# A nanobody against the strand and helix of yeast uS10

How does a binder cover a greasy patch with charges around its rim? On uS10, a small ribosomal subunit protein of Saccharomyces cerevisiae, the site combined a valine-rich strand, two acidic side chains and a neighbouring helix bearing a lysine. Every structure and binding effect here was computed, so each is a plausible guess and none a measurement.

The target: SDFQKEKVEEQEQQQQQIIKIRITLTSTKVKQLENVSSNIVKNAEQHNLVKKGPVRLPTKVLKISTRKTPNGEGSKTWETYEMRIHKRYIDLEAPVQIVKRITQITIEPGVDVEVVVASN

The starting nanobody: EVQLVESGGGVVQPGGSLRLSCAASGFLIILNDMYWYRQAAGIERELIASITSDGTINYVDSVKGRFTISRDNSENTMYLQMNSLRAEDTGLYYCAAPTPSNRGRRDPSAMRYWGQGTLVTVSS

A model of the two together, with the target as the first chain:
């Protein structure tokens, strides 16, 4: 059966609370990663937020070697497949409402965006 | 580190009520879409209720009118009030959340975070 949509109005929390968050961006597509990163920085600057980053984390390289012949017969040869995973983070200090807005507008296909609360 | 912890499951007779809790740490529930799933023995997890970060609530038809999802943003906890329970509601209940990049997705593969589940048994 299908979902039936229902909306509940909630009172919003005080907008004065500043939270520290880390936005982590992960992708195999460097250009899209840079676009999302740039949009986050641009929005943080428009709201005069305290920010650190973007910080580039080491690129993870995944390599898988397979036999070219599925049954192992013939010349024993190997193929190696390589995938590069790029990762960056941006730390922000912002009111909850502003964080919510920034995370709503930074979605792009192929870029994983994770937001966690920093406790430092 | 993000954690979701369910509680409130138990054994109840048909027609009874239970309230499940999903306590979150490492992220804020007000920033995320939040979901309740259930899994009966031998069946895939099924979505039963959701609340988006902006407060939009959805239910599957089988639980609408009987279950109520809510949240307390100050306690960073989501709830599922289950009334008029039936034997077919028996199962392991999970809370889940996607990353912001998967906002709007309702399929289990879009969920980054899962709790360990709380068991609900409805039997006479």
């Amino acid at each position: 059966s299908d979902f039936q949509k229902e909306k509940v109005e909630e009172q919003e929390q005080q907008q004065q609370q500043i939270i520290k968050i880390r936005i982590t961006l992960t992708s195999t597509k460097v250009k899209q990663l840079e676009n999302v990163s740039s949009n986050i920085v641009k929005n943080a600057e428009q709201h005069n937020l305290v920010k650190k980053g973007p910080v580039r984390l080491p690129t993870k390289v995944l390599k898988i070697s397979t036999r070219k012949t599925p049954n192992g017969e013939g010349s024993k040869t190997w193929e190696t497949y390589e995938m590069r995973i790029h990762k960056r983070y941006i730390d922000l200090e912002a009111p909850v409402q502003i964080v919510k807005r920034i995370t709503q507008i930074t979605i792009e296909p192929g870029v994983d965006v994770e937001v966690v609360v920093a406790s430092n | 580190e993000v954690q979701l912890v369910e509680s409130g499951g138990g054994v109840v007779q048909p027609g009874g009520s239970l309230r499940l809790s999903c306590a979150a740490s490492g992220f804020l529930i007000i920033l995320n879409d939040m979901y309740w799933y259930r899994q009966a023995a031998g069946i895939e997890r099924e979505l039963i209720a959701s609340i988006t970060s902006d407060g939009t609530i959805n239910y599957v038809d089988s639980v609408k009118g009987r279950f109520t999802i809510s949240r307390d943003n100050s306690e960073n906890t989501m709830y599922l009030q289950m009334n008029s329970l039936r034997a077919e509601d028996t199962g392991l209940y999970y809370c889940a959340a996607p990353t912001p990049s998967n906002r709007g997705r309702r399929d289990p593969s879009a969920m980054r975070y899962w709790g360990q589940g709380t068991l609900v048994t409805v039997s006479s």

Numbering runs sequentially along each chain, without an antibody scheme. Initially, CDR1 and CDR3 lay against the strand and helix, while CDR2 and the framework met the target's N-terminal tail. Each variant was made from, and compared with, the best design so far, the parent sequence.

## Around the target's helix

The first variant, Asn32Arg, was a poorer predicted binder. This CDR1 asparagine had no consistent partner, and with arginine the nanobody could not be placed reliably, so the contacts offered no explanation.

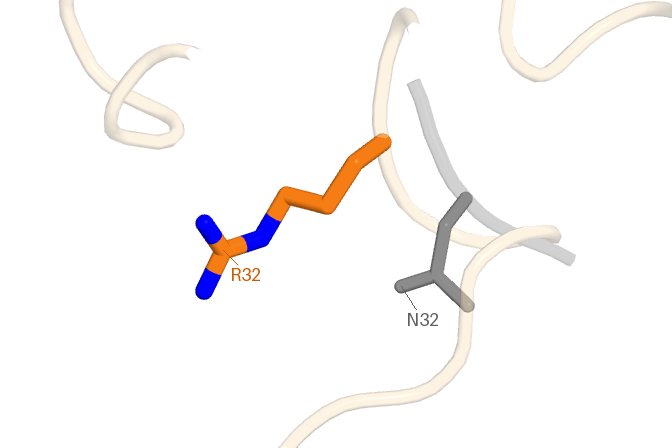
Asn32Arg, with the old side chain gray and the new orange; target residues, blue in close-ups, are too distant to appear here. These views use one predicted model apiece and draw its polar contacts as dashes; the text counts only contacts that most of the models share.

Asp54Met, in CDR2, ranked far worse. The aspartate had grazed target Lys7 and Lys100, and the variant had no trustworthy binding geometry. Losing a negative charge near two lysines may have been the cost.

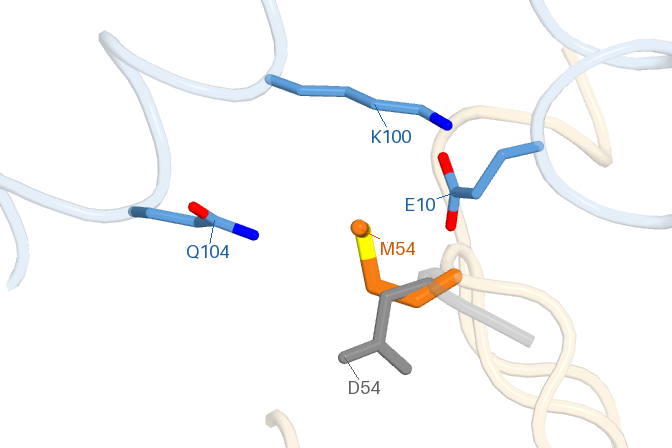
Asp54Met with target Glu10, Lys100 and Gln104.

Ile30Gln/Arg106Met/Arg112Lys was computed to be highly unfavorable. Binder Ile30 had brushed the helix, Arg106 had rested against target Phe3, and Arg112 had formed salt bridges with target Asp112 and Glu114. The new complex was too uncertain to read, and no single change could be blamed.

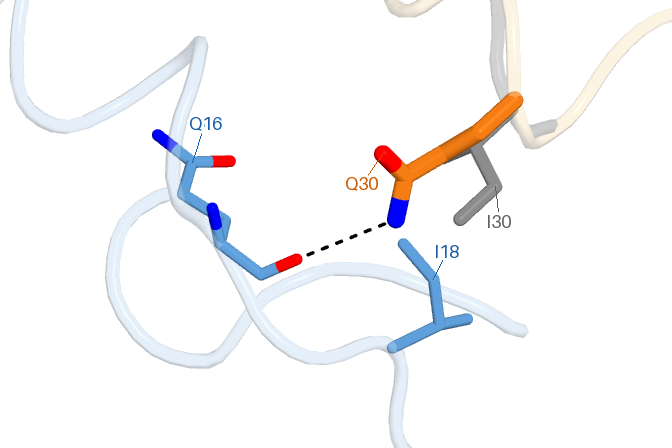
Ile30Gln with target Gln16 and Ile18, the old binder laid onto the new pose.

Arg103Gln gave a much poorer predicted binder. This CDR3 arginine had leaned on target Gln104, and its replacement left the nanobody's position unresolved. Perhaps its reach or its charge mattered.

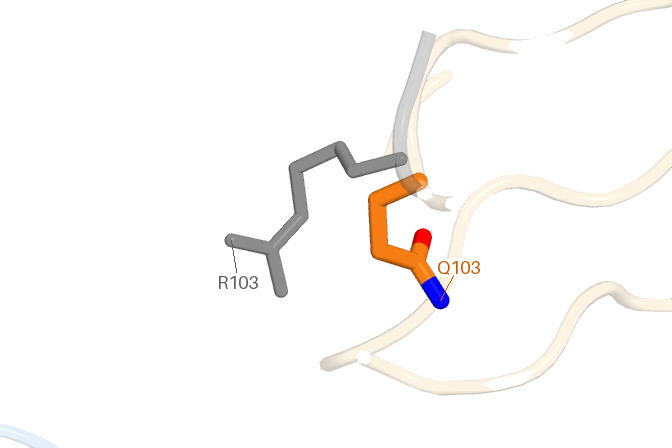
Arg103Gln, the old binder superimposed on the new pose, with no target residue in range.

Leu31Met was predicted to be severely damaging. Leucine had nestled against target Val99 and Lys100, whereas methionine yielded no dependable complex. Both are hydrophobic, so the helix plausibly suited leucine's branched, less flexible shape.

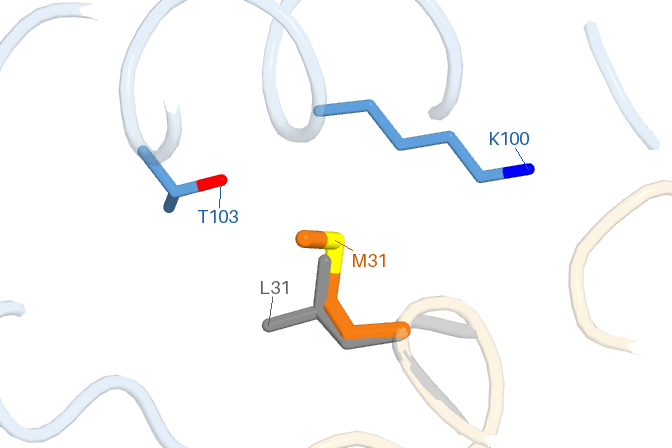
Leu31Met with target Lys100 and Thr103, the old binder overlaid on the new pose.

Ile30Glu ranked about level with the parent sequence and was not kept. Isoleucine had skimmed target Val96 and Lys100. In a shifted pose, glutamate lay against Val96 and hydrogen-bonded to target Gln15 and, through its backbone, Lys100. These added contacts brought no net benefit.

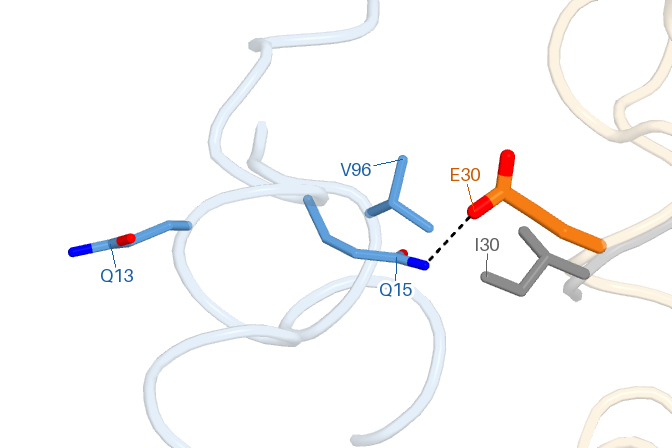
Ile30Glu with target Gln13, Gln15 and Val96.

## Between strand and helix

Pro100Val was a far better predicted binder and became the parent sequence. Proline had touched target Val115. Valine also reached target Thr103 and Val113, and formed a main-chain hydrogen bond with the latter. Next door, binder Ser101 gained its own backbone bond to that valine, and Thr99 a hydrogen bond to target Asp112. Proline lacks an amide hydrogen and restricts the backbone, so replacing it probably let CDR3 pair with the strand while filling the space beside the helix.

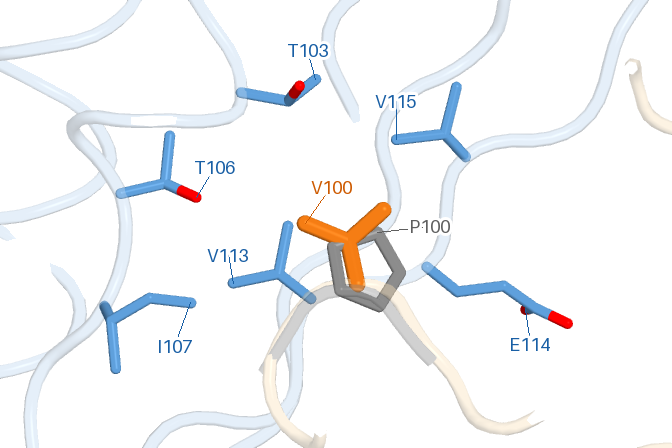
Pro100Val with target Thr103, Ile107, Val113 and Val115.

On this background, Ile30Glu was again computed to be neutral and was left behind. Isoleucine's contact with target Lys100 gave way to glutamate's with Val96, and the pose moved, breaking the salt bridge from binder Arg71 to target Glu10. The position seemed able to accommodate a charge.

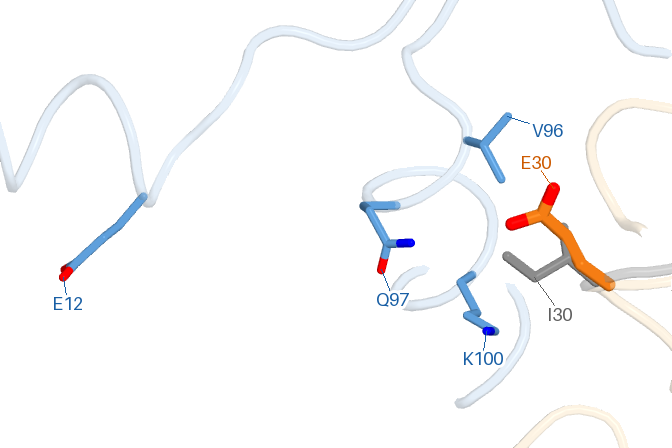
Ile30Glu with target Glu12, Val96, Gln97 and Lys100.

## CDR2 and the target's tail

Thr56Trp was predicted to be tolerated, without displacing the parent sequence. Tryptophan spread across target Lys5, Glu6 and Lys7, where threonine had made only glancing contact. Binder Asp54 gained a salt bridge while Arg71 lost one, so gains and losses may have cancelled.

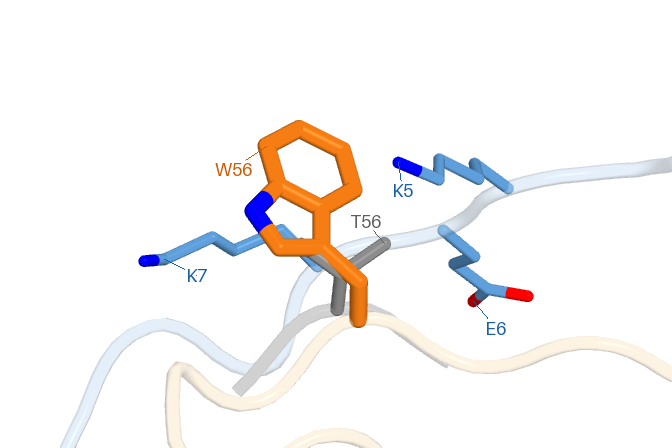
Thr56Trp with target Lys5, Glu6 and Lys7.

Gly55Ile/Asn58Glu/Ser101Ile ranked far worse. Binder position 55 traded a backbone bond with target Val8 for packing along the tail, and position 58 left target Phe3. Binder Ile101 reached target Ile107 but gave up serine's hydrogen bonds to Asp112 and Val113. The lost bonds were a likely cause, though no change was isolated.

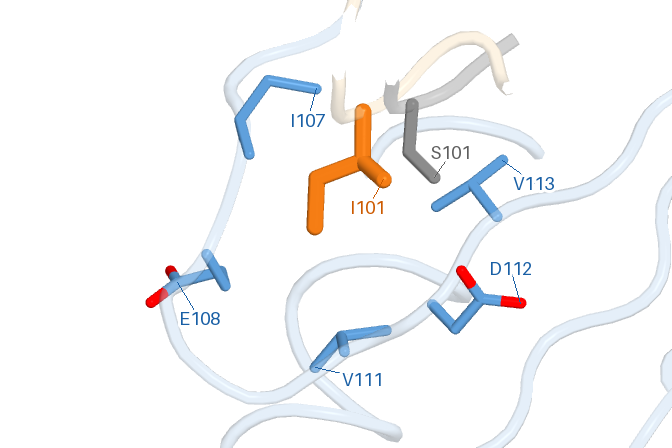
Ser101Ile with target Ile107, Asp112 and Val113.

## The loop flanks and the acidic pair

Ile29Met/Pro98Asn/Arg105Ala was probably a poorer predicted binder. None of these positions held a lasting target contact before or after. The pose shifted and binder Arg103 lost a hydrogen bond to target Thr103, suggesting an indirect effect through loop shape.

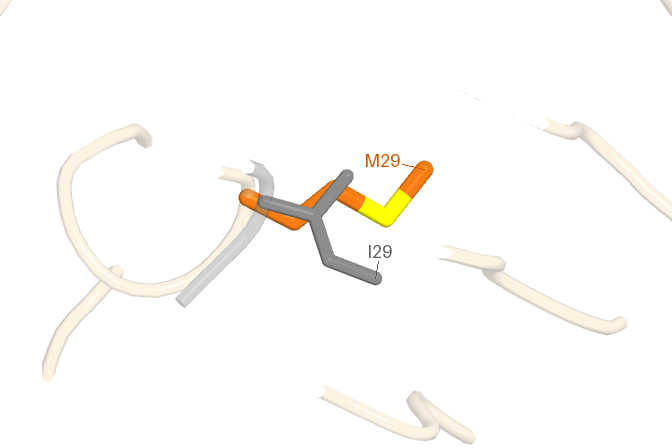
Ile29Met, with no target residue near enough to draw.

Arg112Lys alone left the ranking essentially unchanged, and arginine stayed. Lysine kept the salt bridge to target Glu114 but not the one to Asp112. Bridging both acids was apparently dispensable here.

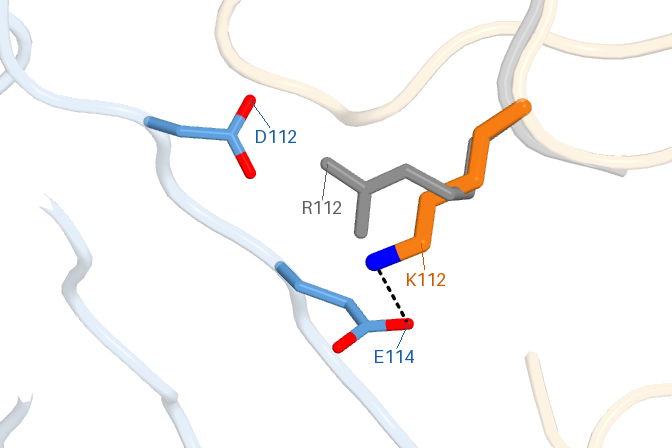
Arg112Lys with target Asp112 and Glu114.

Pro98Ala/Asn102Gly/Asp107Tyr was computed to be unfavorable. Neither the old nor the new residues engaged the target steadily, so their contacts did not explain this. The nanobody did move, separating its Leu31 from target Val99 and its Arg71 from target Glu10.

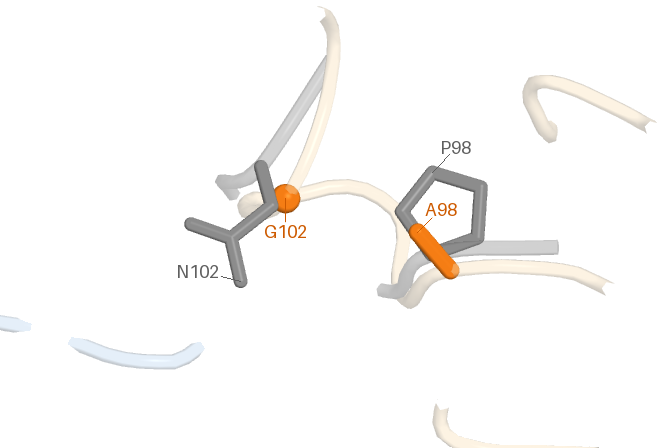
Asn102Gly and Pro98Ala, with no target residue nearby.

## Along the strands and their borders

Leu28Tyr/Ser53Gln/Val100Leu ranked slightly better, and all three changes entered the parent sequence. Binder Tyr28 kept leucine's contacts with target Ile19 and Val117 and added Ile21, as a broader ring might. Binder Gln53 settled against target Lys100, which serine had scarcely reached, while Leu100 retained valine's partners. The pose also shifted, and this variant alone could not apportion the credit.

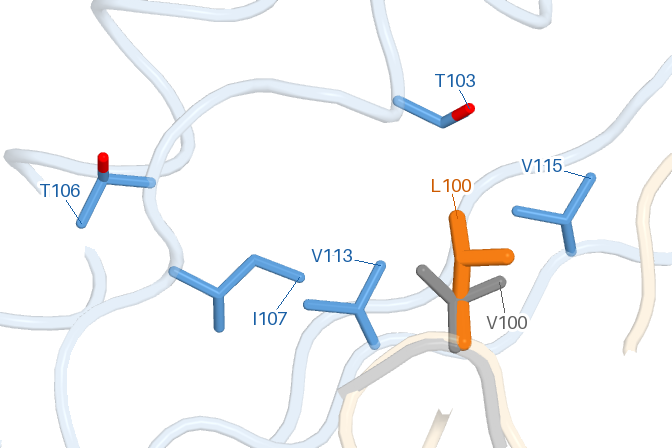
Val100Leu with target Thr103, Ile107, Val113 and Val115.

Ser101Met/Arg112Tyr/Tyr113Trp was predicted to be very damaging. It removed binder Ser101's hydrogen bonds, Arg112's salt bridges and Tyr113's hydrogen bond to target Glu114. The replacements merely lay against or near the acids, with tryptophan also reaching target Val116. Covering carboxylates without polar partners was presumably costly, and binder Leu100 lost its packing against the strand as well.

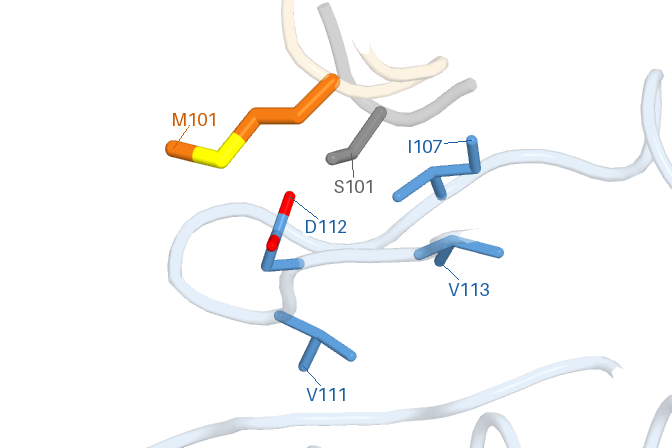
Ser101Met with target Ile107, Val111, Asp112 and Val113.

Leu100Ala made a far poorer predicted binder. Leucine had fitted against target Thr103, Val113 and Val115, and with alanine no credible arrangement emerged. Alanine can make the same backbone bond, so side-chain bulk seemed necessary too.

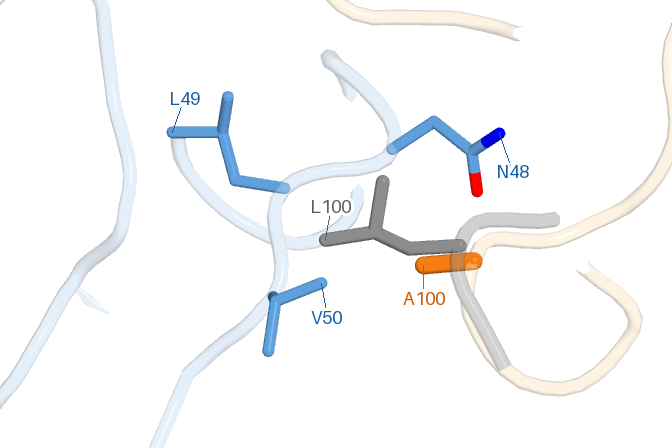
Leu100Ala with target Asn48, Leu49 and Val50, the old binder laid onto the new pose.

Gly55Asp/Ile57Thr/Arg112Lys ranked worse. Neither CDR2 position had a stable partner before or after, and lysine again bridged only target Glu114. Elsewhere, binder Ile30 came away from the helix. Since lysine had been tolerated earlier, the CDR2 changes or the altered background may have been responsible.

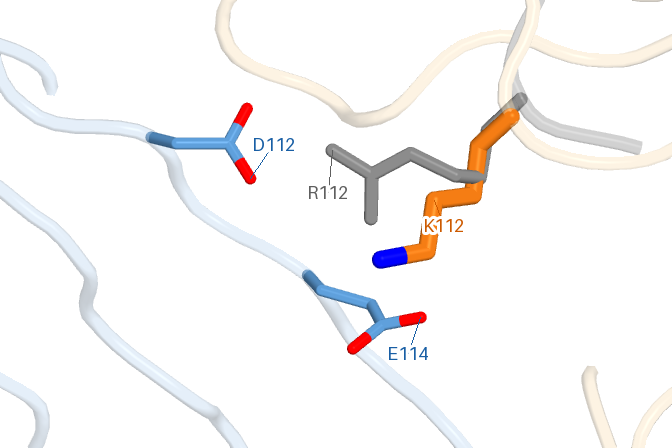
Arg112Lys beside target Asp112 and Glu114.

Leu100Val was predicted to be slightly advantageous and was kept. Valine touched the same target residues and preserved the backbone bond to target Val113, so the contacts did not distinguish the two. Its β-branched side chain may have favored an extended backbone. This also suggested that the earlier small gain had come from Leu28Tyr, Ser53Gln or both.

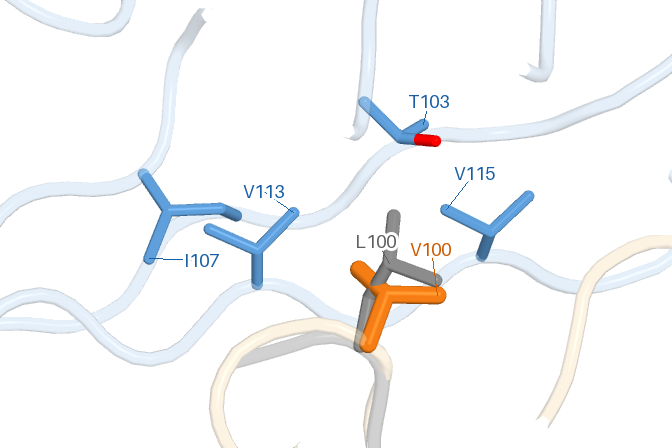
Leu100Val with target Thr103, Ile107, Val113 and Val115.

## The whole interface

The best design carried Leu28Tyr/Ser53Gln/Pro100Val. It was a far better predicted binder than the start, with an interface modelled at moderate confidence.

Its sequence: EVQLVESGGGVVQPGGSLRLSCAASGFYIILNDMYWYRQAAGIERELIASITQDGTINYVDSVKGRFTISRDNSENTMYLQMNSLRAEDTGLYYCAAPTVSNRGRRDPSAMRYWGQGTLVTVSS

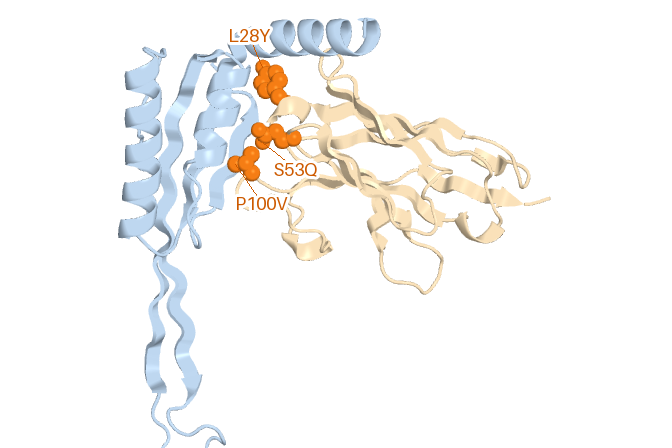
The final complex, target pale blue and binder pale orange, with side chains that differ from the start as orange spheres.

Above all, the predictions favored a CDR3 whose backbone paired with target Val113, with a branched hydrophobic residue at binder position 100. Valine did slightly better than leucine, and proline and alanine did far worse. Around it, they favored polar partners for target Asp112 and Glu114: the hydroxyl-bearing Thr99, Ser101 and Tyr113 of the binder, and a positive charge at its position 112.

In CDR1, the favored design bonded Gly26 to the backbone of target Val117, laid Tyr28 across the adjacent hydrophobic patch and held Leu31 against the helix, where Gln53 of CDR2 also rested. The predictions argued against methionine at binder positions 31 and 54, arginine at 32, glutamine at 103, and combined changes that exchanged hydrogen bonds along the strand for bulk. Extra packing against the tail earned no computed advantage.